Student: The target is a bacteriophage protein from Enterobacteriaceae, possibly a single domain of it: MKGLDLERMTPEKIHGIGLECIRRAKAMEESGATKDAIRKNLLPVMQRMKQARHELQTAVDQMIDKTADLERRMEQMEKALDSMLSQDVDNGQ

The starting design is a 67-residue minibinder: MSLIESLEEYIEVLRKYFGDDPEVQGMIIFLELLIEAAKKRGGDDVTEEDLAKAYIEASIKFKEKFQ

This is the structural model for those sequences.
């Protein structure tokens, strides 16, 4: 993959990964597979969920940073408006 | 299978086969919080906002447990 497209984590994706994990585990249990064999089979599905959670972490961290930046910008705009109103009164314009 | 039933069963699989992995223990905390969110919505669905809130809260609880 030459460029990485970060897909937004959705509830459907998490649910689908979980359902696949359940399906694999149940099928192997019914076949009498050992616990170790089942763990090995489930590892790729577990890696998909770990990656999905990492993508969610990235998105959440970005939202937190964006919110803090917006709050700073709103404060700057309020101060600018206050200065303009005070300056207009002082100038008598 | 409802979202709540699916998540509960998934947690059981995680505990059974990966319960000793601290990262999986953190994942279970996250899933438990999603179950609570789904219950508040009547068990039908969760939103992307529910995911974000559950992740943040799970991260806090995980750090408290393992620090």
């Amino acid at each position: 993959m030459k460029g990485l497209d970060l897909e937004r984590m959705t509830p459907e994706k998490i649910h689908g990964i979980g359902l696949e994990c359940i399906r694999r585990a149940k099928a192997m249990e019914e076949s009498g597979a050992t616990k170790d064999a089942i763990r090995k089979n489930l590892l790729p599905v577990m890696q998909r969920m770990k990656q999905a959670r990492h993508e969610l972490q990235t998105a959440v961290d970005q939202m937190i940073d964006k919110t803090a930046d917006l709050e700073r910008r709103m404060e700057q705009m309020e101060k600018a408006l206050d200065s303009m109103l005070s300056q207009d009164v002082d100038n008598g314009q | 299978m409802s979202l709540i039933e699916s998540l509960e069963e998934y947690i059981e699989v995680l505990r059974k086969y990966f319960g000793d992995d601290p990262e999986v223990q953190g994942m279970i905390i996250f899933l438990e919080l999603l179950i609570e969110a789904a219950k508040k919505r009547g068990g039908d669905d969760v939103t992307e906002e529910d995911l974000a809130k559950a992740y943040i809260e799970a991260s806090i609880k995980f750090k408290e447990k393992f620090q």

Where do they meet?

Tutor: The binder's three helices lie against a mostly helical site. The target offers nonpolar side chains, including Ile14, Leu42, Met46, Met49 and Leu56, alongside charged ones such as Glu29, Lys50 and Arg53. All structures and outcomes here are computed predictions, not measurements.

Student: The first trial changes the binder's glutamate 23 to aspartate and leucine 34 to isoleucine. Which binds more strongly, this variant or the reference, meaning the best design so far?

Tutor: Neither; they are predicted to be equivalent, so the reference stays. In binder helix 2, Asp23 keeps the salt bridge to target Lys50 but loses the packing against it and a backbone hydrogen bond with target Arg53. Ile34 only grazes target Ile14, while leucine has no lasting contact.

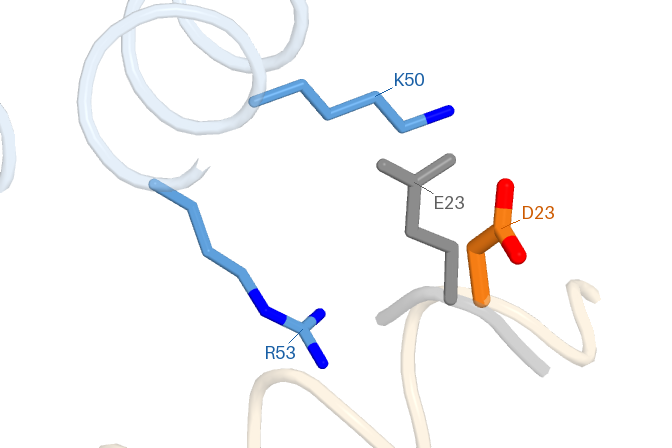
Glutamate 23 to aspartate, with the old side chain gray, the new one orange, and target Lys50 and Arg53 blue. Throughout, dashed lines are the polar contacts of just the one model drawn; a bond that most other predictions lack is treated as absent in the text.

Student: Does glutamate 23 to aspartate alone weaken or strengthen the grip?

Tutor: Neither; the predicted grip is essentially unchanged, and glutamate stays. Here the shorter side chain loses its contacts with target Lys50, while the backbone bond with Arg53 survives. That salt bridge seems dispensable.

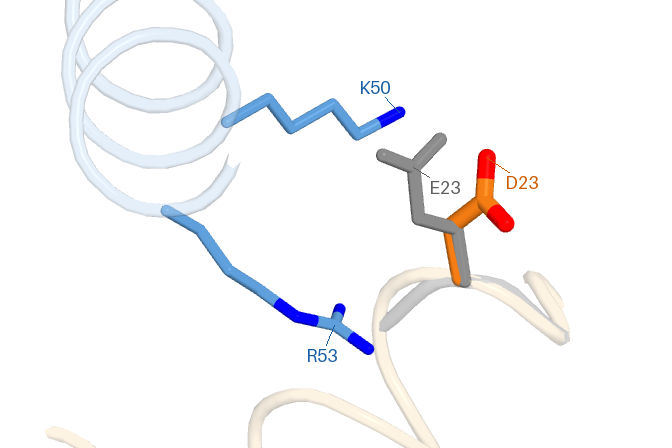
Glutamate 23 to aspartate, beside target Lys50 and Arg53.

Student: Characterise the effect of tyrosine 55 to asparagine.

Tutor: Favourable: predicted binding improves, and this becomes the reference. In binder helix 3, tyrosine rests against target Leu56, Gln57 and Val60. Asparagine still touches Leu56 and hydrogen-bonds to target Arg53 and Gln57, so a compact amide may suit this partly polar patch.

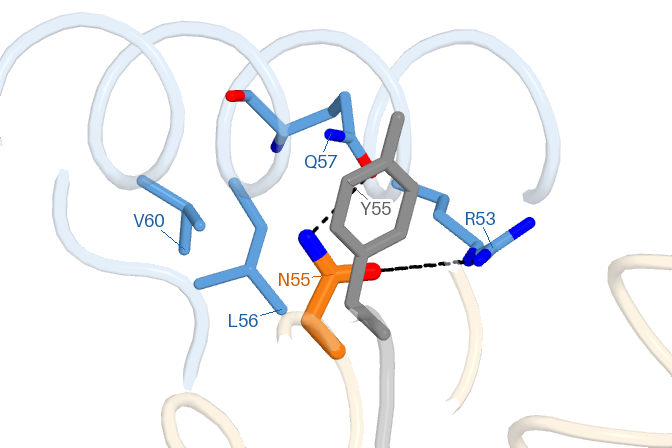
Tyrosine 55 to asparagine, with target Arg53, Leu56, Gln57 and Val60.

Student: True or false: tyrosine 17 to alanine strengthens binding.

Tutor: False; modelled binding weakens, so tyrosine stays. From binder helix 1, it hydrogen-bonds to target Glu29 and nestles against Lys35, Ile38 and Leu42. Alanine hardly reaches that surface, which probably explains the loss.

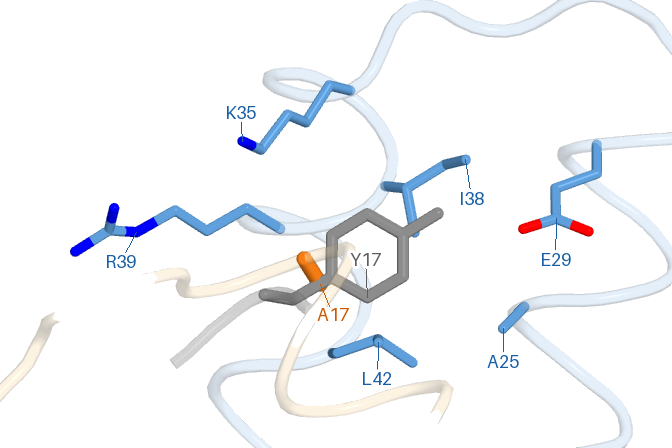
Tyrosine 17 to alanine, with target Glu29, Lys35, Ile38 and Leu42.

Student: Tag tyrosine 10 to leucine plus threonine 47 to serine: better, worse or tie?

Tutor: Better, by prediction, and both carry forward. In binder helix 1, Leu10 keeps tyrosine's contacts with target Gly18, Cys21 and Met49 but leaves Ile22. In a binder loop, Ser47 gives up threonine's faint touch on target Pro11. Elsewhere, binder Asp20 gains a salt bridge to target Arg39. Neither mutation can be credited alone.

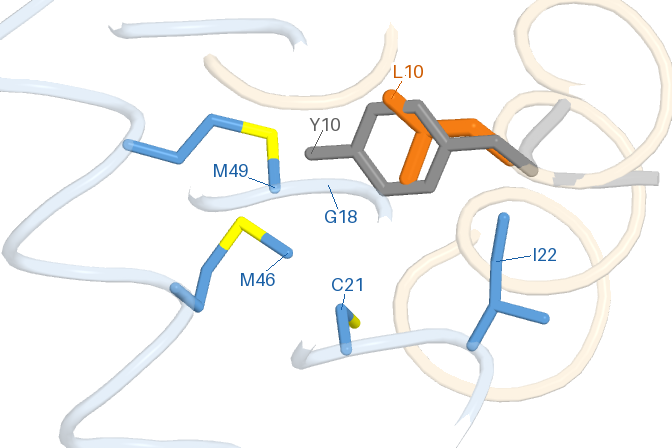
Tyrosine 10 to leucine, with target Gly18, Cys21, Ile22 and Met49.

Student: Rank phenylalanine 30 to methionine against the reference.

Tutor: The reference is predicted to bind more strongly, and stays. This helix 2 position trades contact with target Arg53 for Leu56, and binder Asn55 loses a hydrogen bond to the backbone of target Met9. A flat ring may sit against arginine better than a flexible chain does.

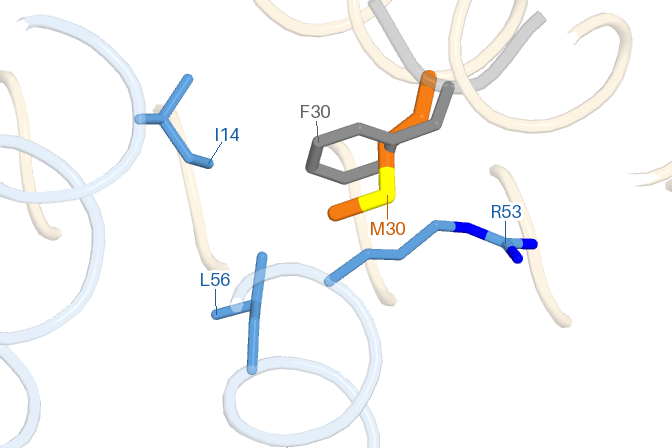
Phenylalanine 30 to methionine, with target Ile14, Arg53 and Leu56.

Student: Does tyrosine 17 to glutamate loosen or tighten the grip?

Tutor: It loosens the modelled grip and is dropped. The backbone bond with target Arg39 and contact with Ile38 persist, but packing against Lys35 and Leu42 goes. A negative charge replaces the hydrogen-bond donor beside target Glu29, probably repelling it.

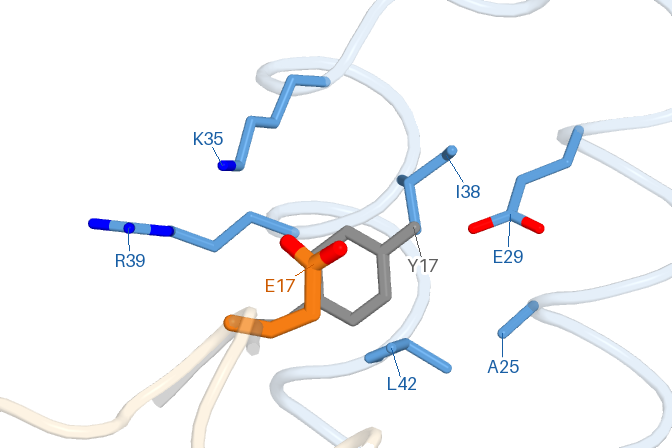
Tyrosine 17 to glutamate, with target Glu29, Lys35, Ile38, Arg39 and Leu42.

Student: How would you characterise serine 6 to valine?

Tutor: Unfavourable: predicted binding suffers, so serine remains. Its hydroxyl, on binder helix 1, hydrogen-bonds to target His15, whereas valine simply leans on His15 and Leu19. The added nonpolar contact apparently does not make up for removing a small polar group.

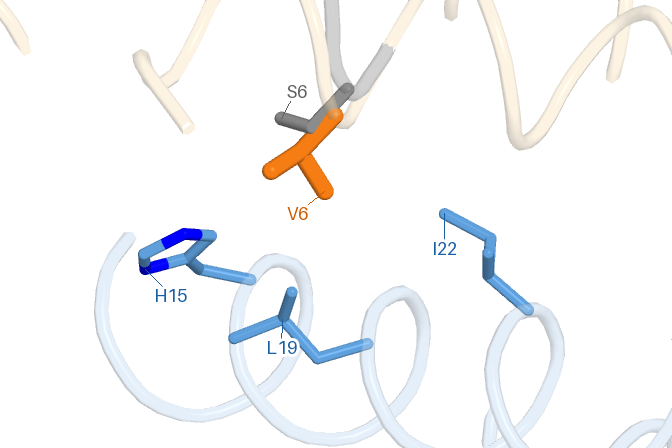
Serine 6 to valine, with target His15, Leu19 and Ile22.

Student: True or false: leucine 10 to serine strengthens binding.

Tutor: True, computed binding improves, giving a new reference. Leucine presses on target Gly18, Cys21 and Met49, while serine only brushes Gly18, Leu19 and Ile22. However, binder Ser6, Leu14 and Phe30 gain contacts with target Leu19, Met49 and Ile14, respectively. A small residue may let its neighbours settle closer.

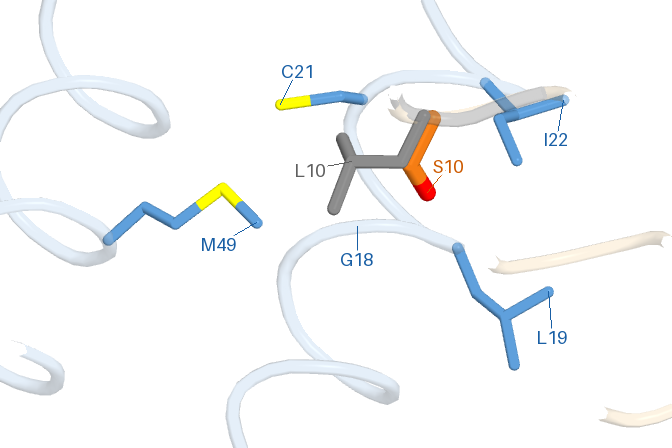
Leucine 10 to serine, with target Gly18, Leu19, Cys21, Ile22 and Met49.

Student: Is serine 10 to asparagine better, worse or a tie?

Tutor: Worse in the predictions, so serine stays. Asparagine lies more firmly against target Gly18, but binder Ser6 loses target Leu19. This also suggests that there is little room here.

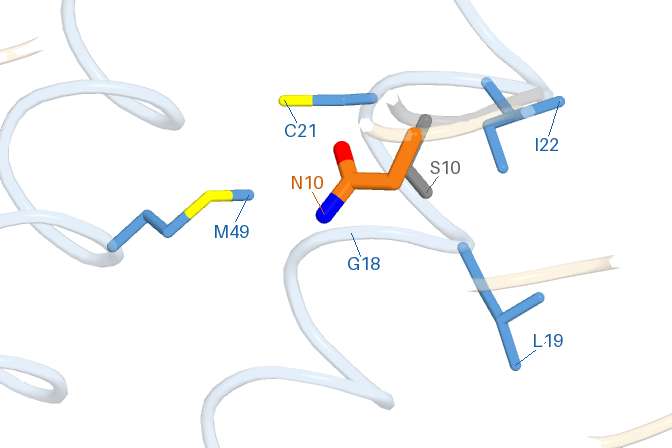
Serine 10 to asparagine, with target Gly18, Leu19 and Ile22.

Student: Rank serine 6 to glutamate plus methionine 27 to aspartate against the reference.

Tutor: The reference is predicted to bind far more strongly, and stays. Binder Glu6 touches target Leu19, as serine does. In helix 2, Met27 lies along target Met49, Lys50 and Arg53; aspartate instead touches Met46 and Met49 and forms a salt bridge with Arg53. Binder Asp21 also loses its bridge to target Lys50. Burying a charge among methionines may be costly, but either mutation could be responsible.

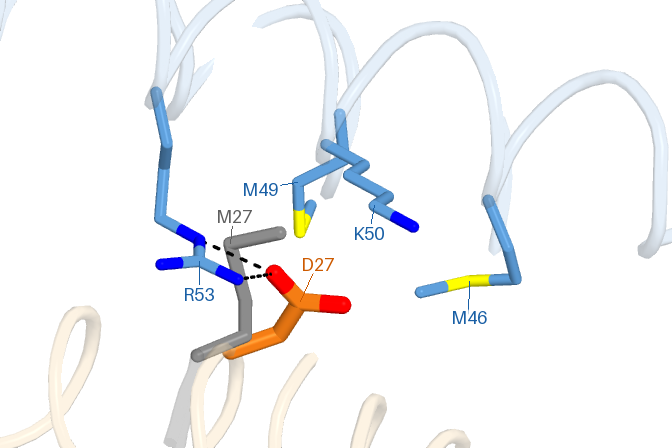
Methionine 27 to aspartate, with target Met46, Met49, Lys50 and Arg53.

Student: Does leucine 51 to phenylalanine weaken or strengthen the hold?

Tutor: It strengthens the predicted hold and joins the reference. In binder helix 3, leucine just skims target His15, while phenylalanine reaches Thr10, Pro11, Ile14 and Leu56. The larger ring seems to fill a mostly nonpolar space.

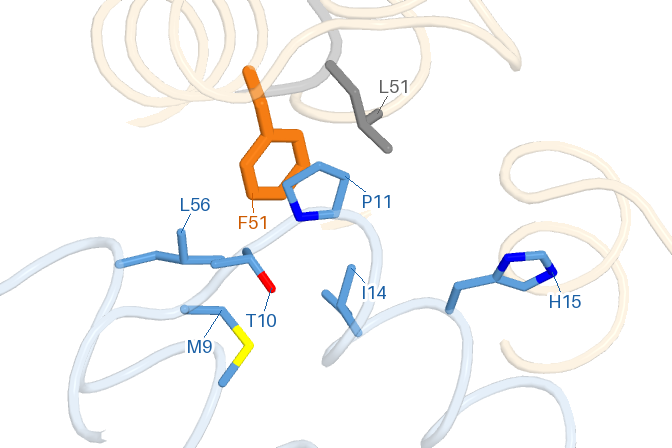
Leucine 51 to phenylalanine, with target Thr10, Pro11, Ile14, His15 and Leu56.

Student: Characterise methionine 27 to isoleucine.

Tutor: Neutral: expected binding is about the same, and methionine stays. Isoleucine keeps target Lys50 but loses Met49 and Arg53. New contacts elsewhere, such as binder Phe62 against target Gln57, may compensate.

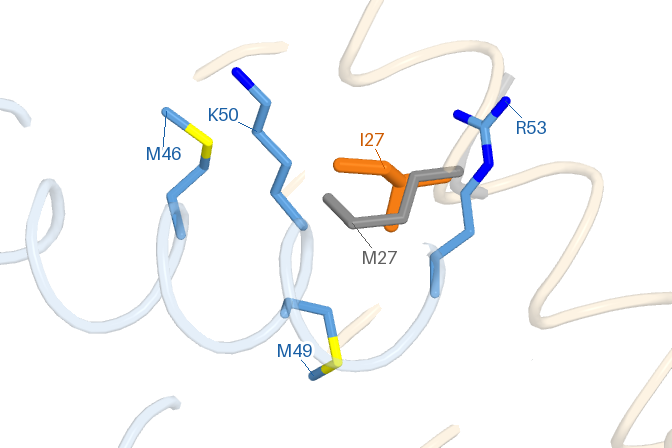
Methionine 27 to isoleucine, with target Met49, Lys50 and Arg53.

Student: True or false: valine 46 to leucine plus asparagine 55 to glutamine strengthens binding.

Tutor: False; predicted binding is much weaker, and neither is kept. In the binder loop, Leu46 loses valine's light touch on target Pro11. Binder Gln55 still contacts target Leu56 but hydrogen-bonds to Thr10, whereas asparagine in this reference bonds to Leu56's backbone. The longer amide may fit poorly, though this trial cannot separate the two mutations.

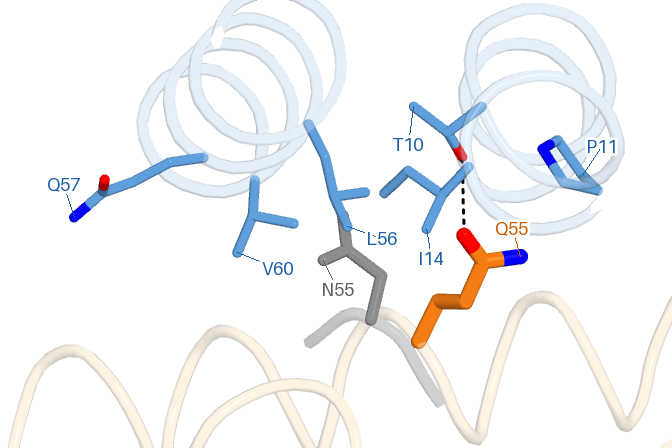
Asparagine 55 to glutamine, with target Thr10, Pro11 and Leu56.

Student: Tag glutamate 23 to aspartate on the current reference: better, worse or tie?

Tutor: A predicted tie, so glutamate remains. Aspartate holds the salt bridge to target Lys50 without packing against it. Side-chain length again seems unimportant here.

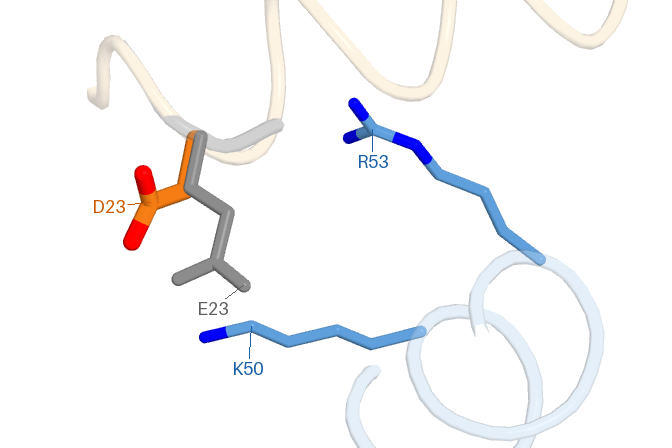
Glutamate 23 to aspartate, near target Lys50 and Arg53.

Student: Which binds more strongly, the asparagine 55 to methionine variant or the reference?

Tutor: The reference, by a large predicted margin, so asparagine stays. Methionine touches target Pro11, Ile14 and Leu56 but loses the hydrogen bond to Leu56's backbone. Binder Met1 also loses target His15 and Ile22. Together with tyrosine and glutamine, this suggests the position favours a side chain both short and polar.

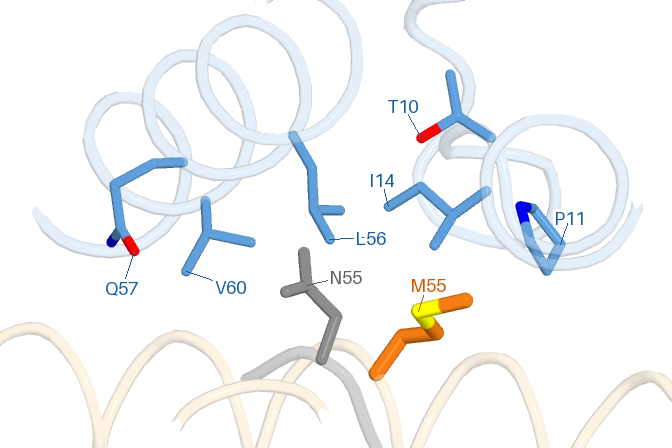
Asparagine 55 to methionine, with target Pro11, Ile14 and Leu56.

Student: Which design is best overall?

Tutor: The one carrying tyrosine 10 to serine, threonine 47 to serine, leucine 51 to phenylalanine and tyrosine 55 to asparagine. It is predicted to bind far better than the start, with a confidently modelled interface.

Its sequence is: MSLIESLEESIEVLRKYFGDDPEVQGMIIFLELLIEAAKKRGGDDVSEEDFAKANIEASIKFKEKFQ

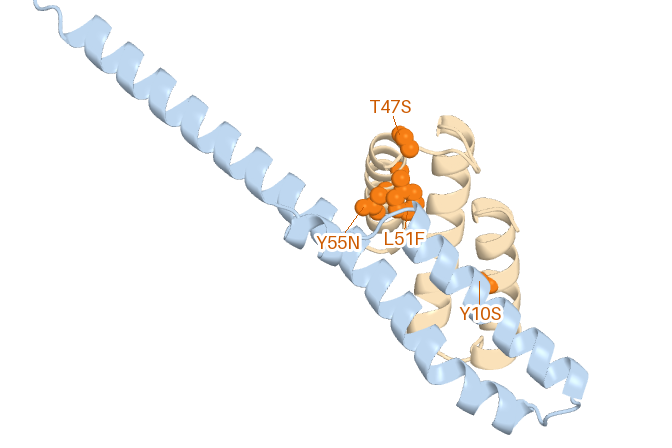
The whole final complex, with the target pale blue, the binder pale orange, and side chains that differ from the start as orange spheres.

Student: What does this target want from a binder?

Tutor: The predictions favour aromatic rings at three binder positions: Tyr17 beside target Glu29, Ile38 and Leu42, Phe30 against target Arg53, and Phe51 over target Pro11, Ile14 and Leu56. Binder Phe18 also covers target Leu42, Leu43 and Met46, though no trial tests it.

They favour small polar residues at binder Ser6, Ser10 and Asn55. In the final model, the latter two hydrogen-bond to the target backbone at Gly18 and Leu56. Binder position 23 accepts either acid, and 27 accepts methionine or isoleucine.

The predictions argue against removing the ring at 17 or 30, placing an acid beside target Glu29, introducing acids at 6 and 27 together, and enlarging Ser10 or Asn55, even when the larger side chain touches more of the target.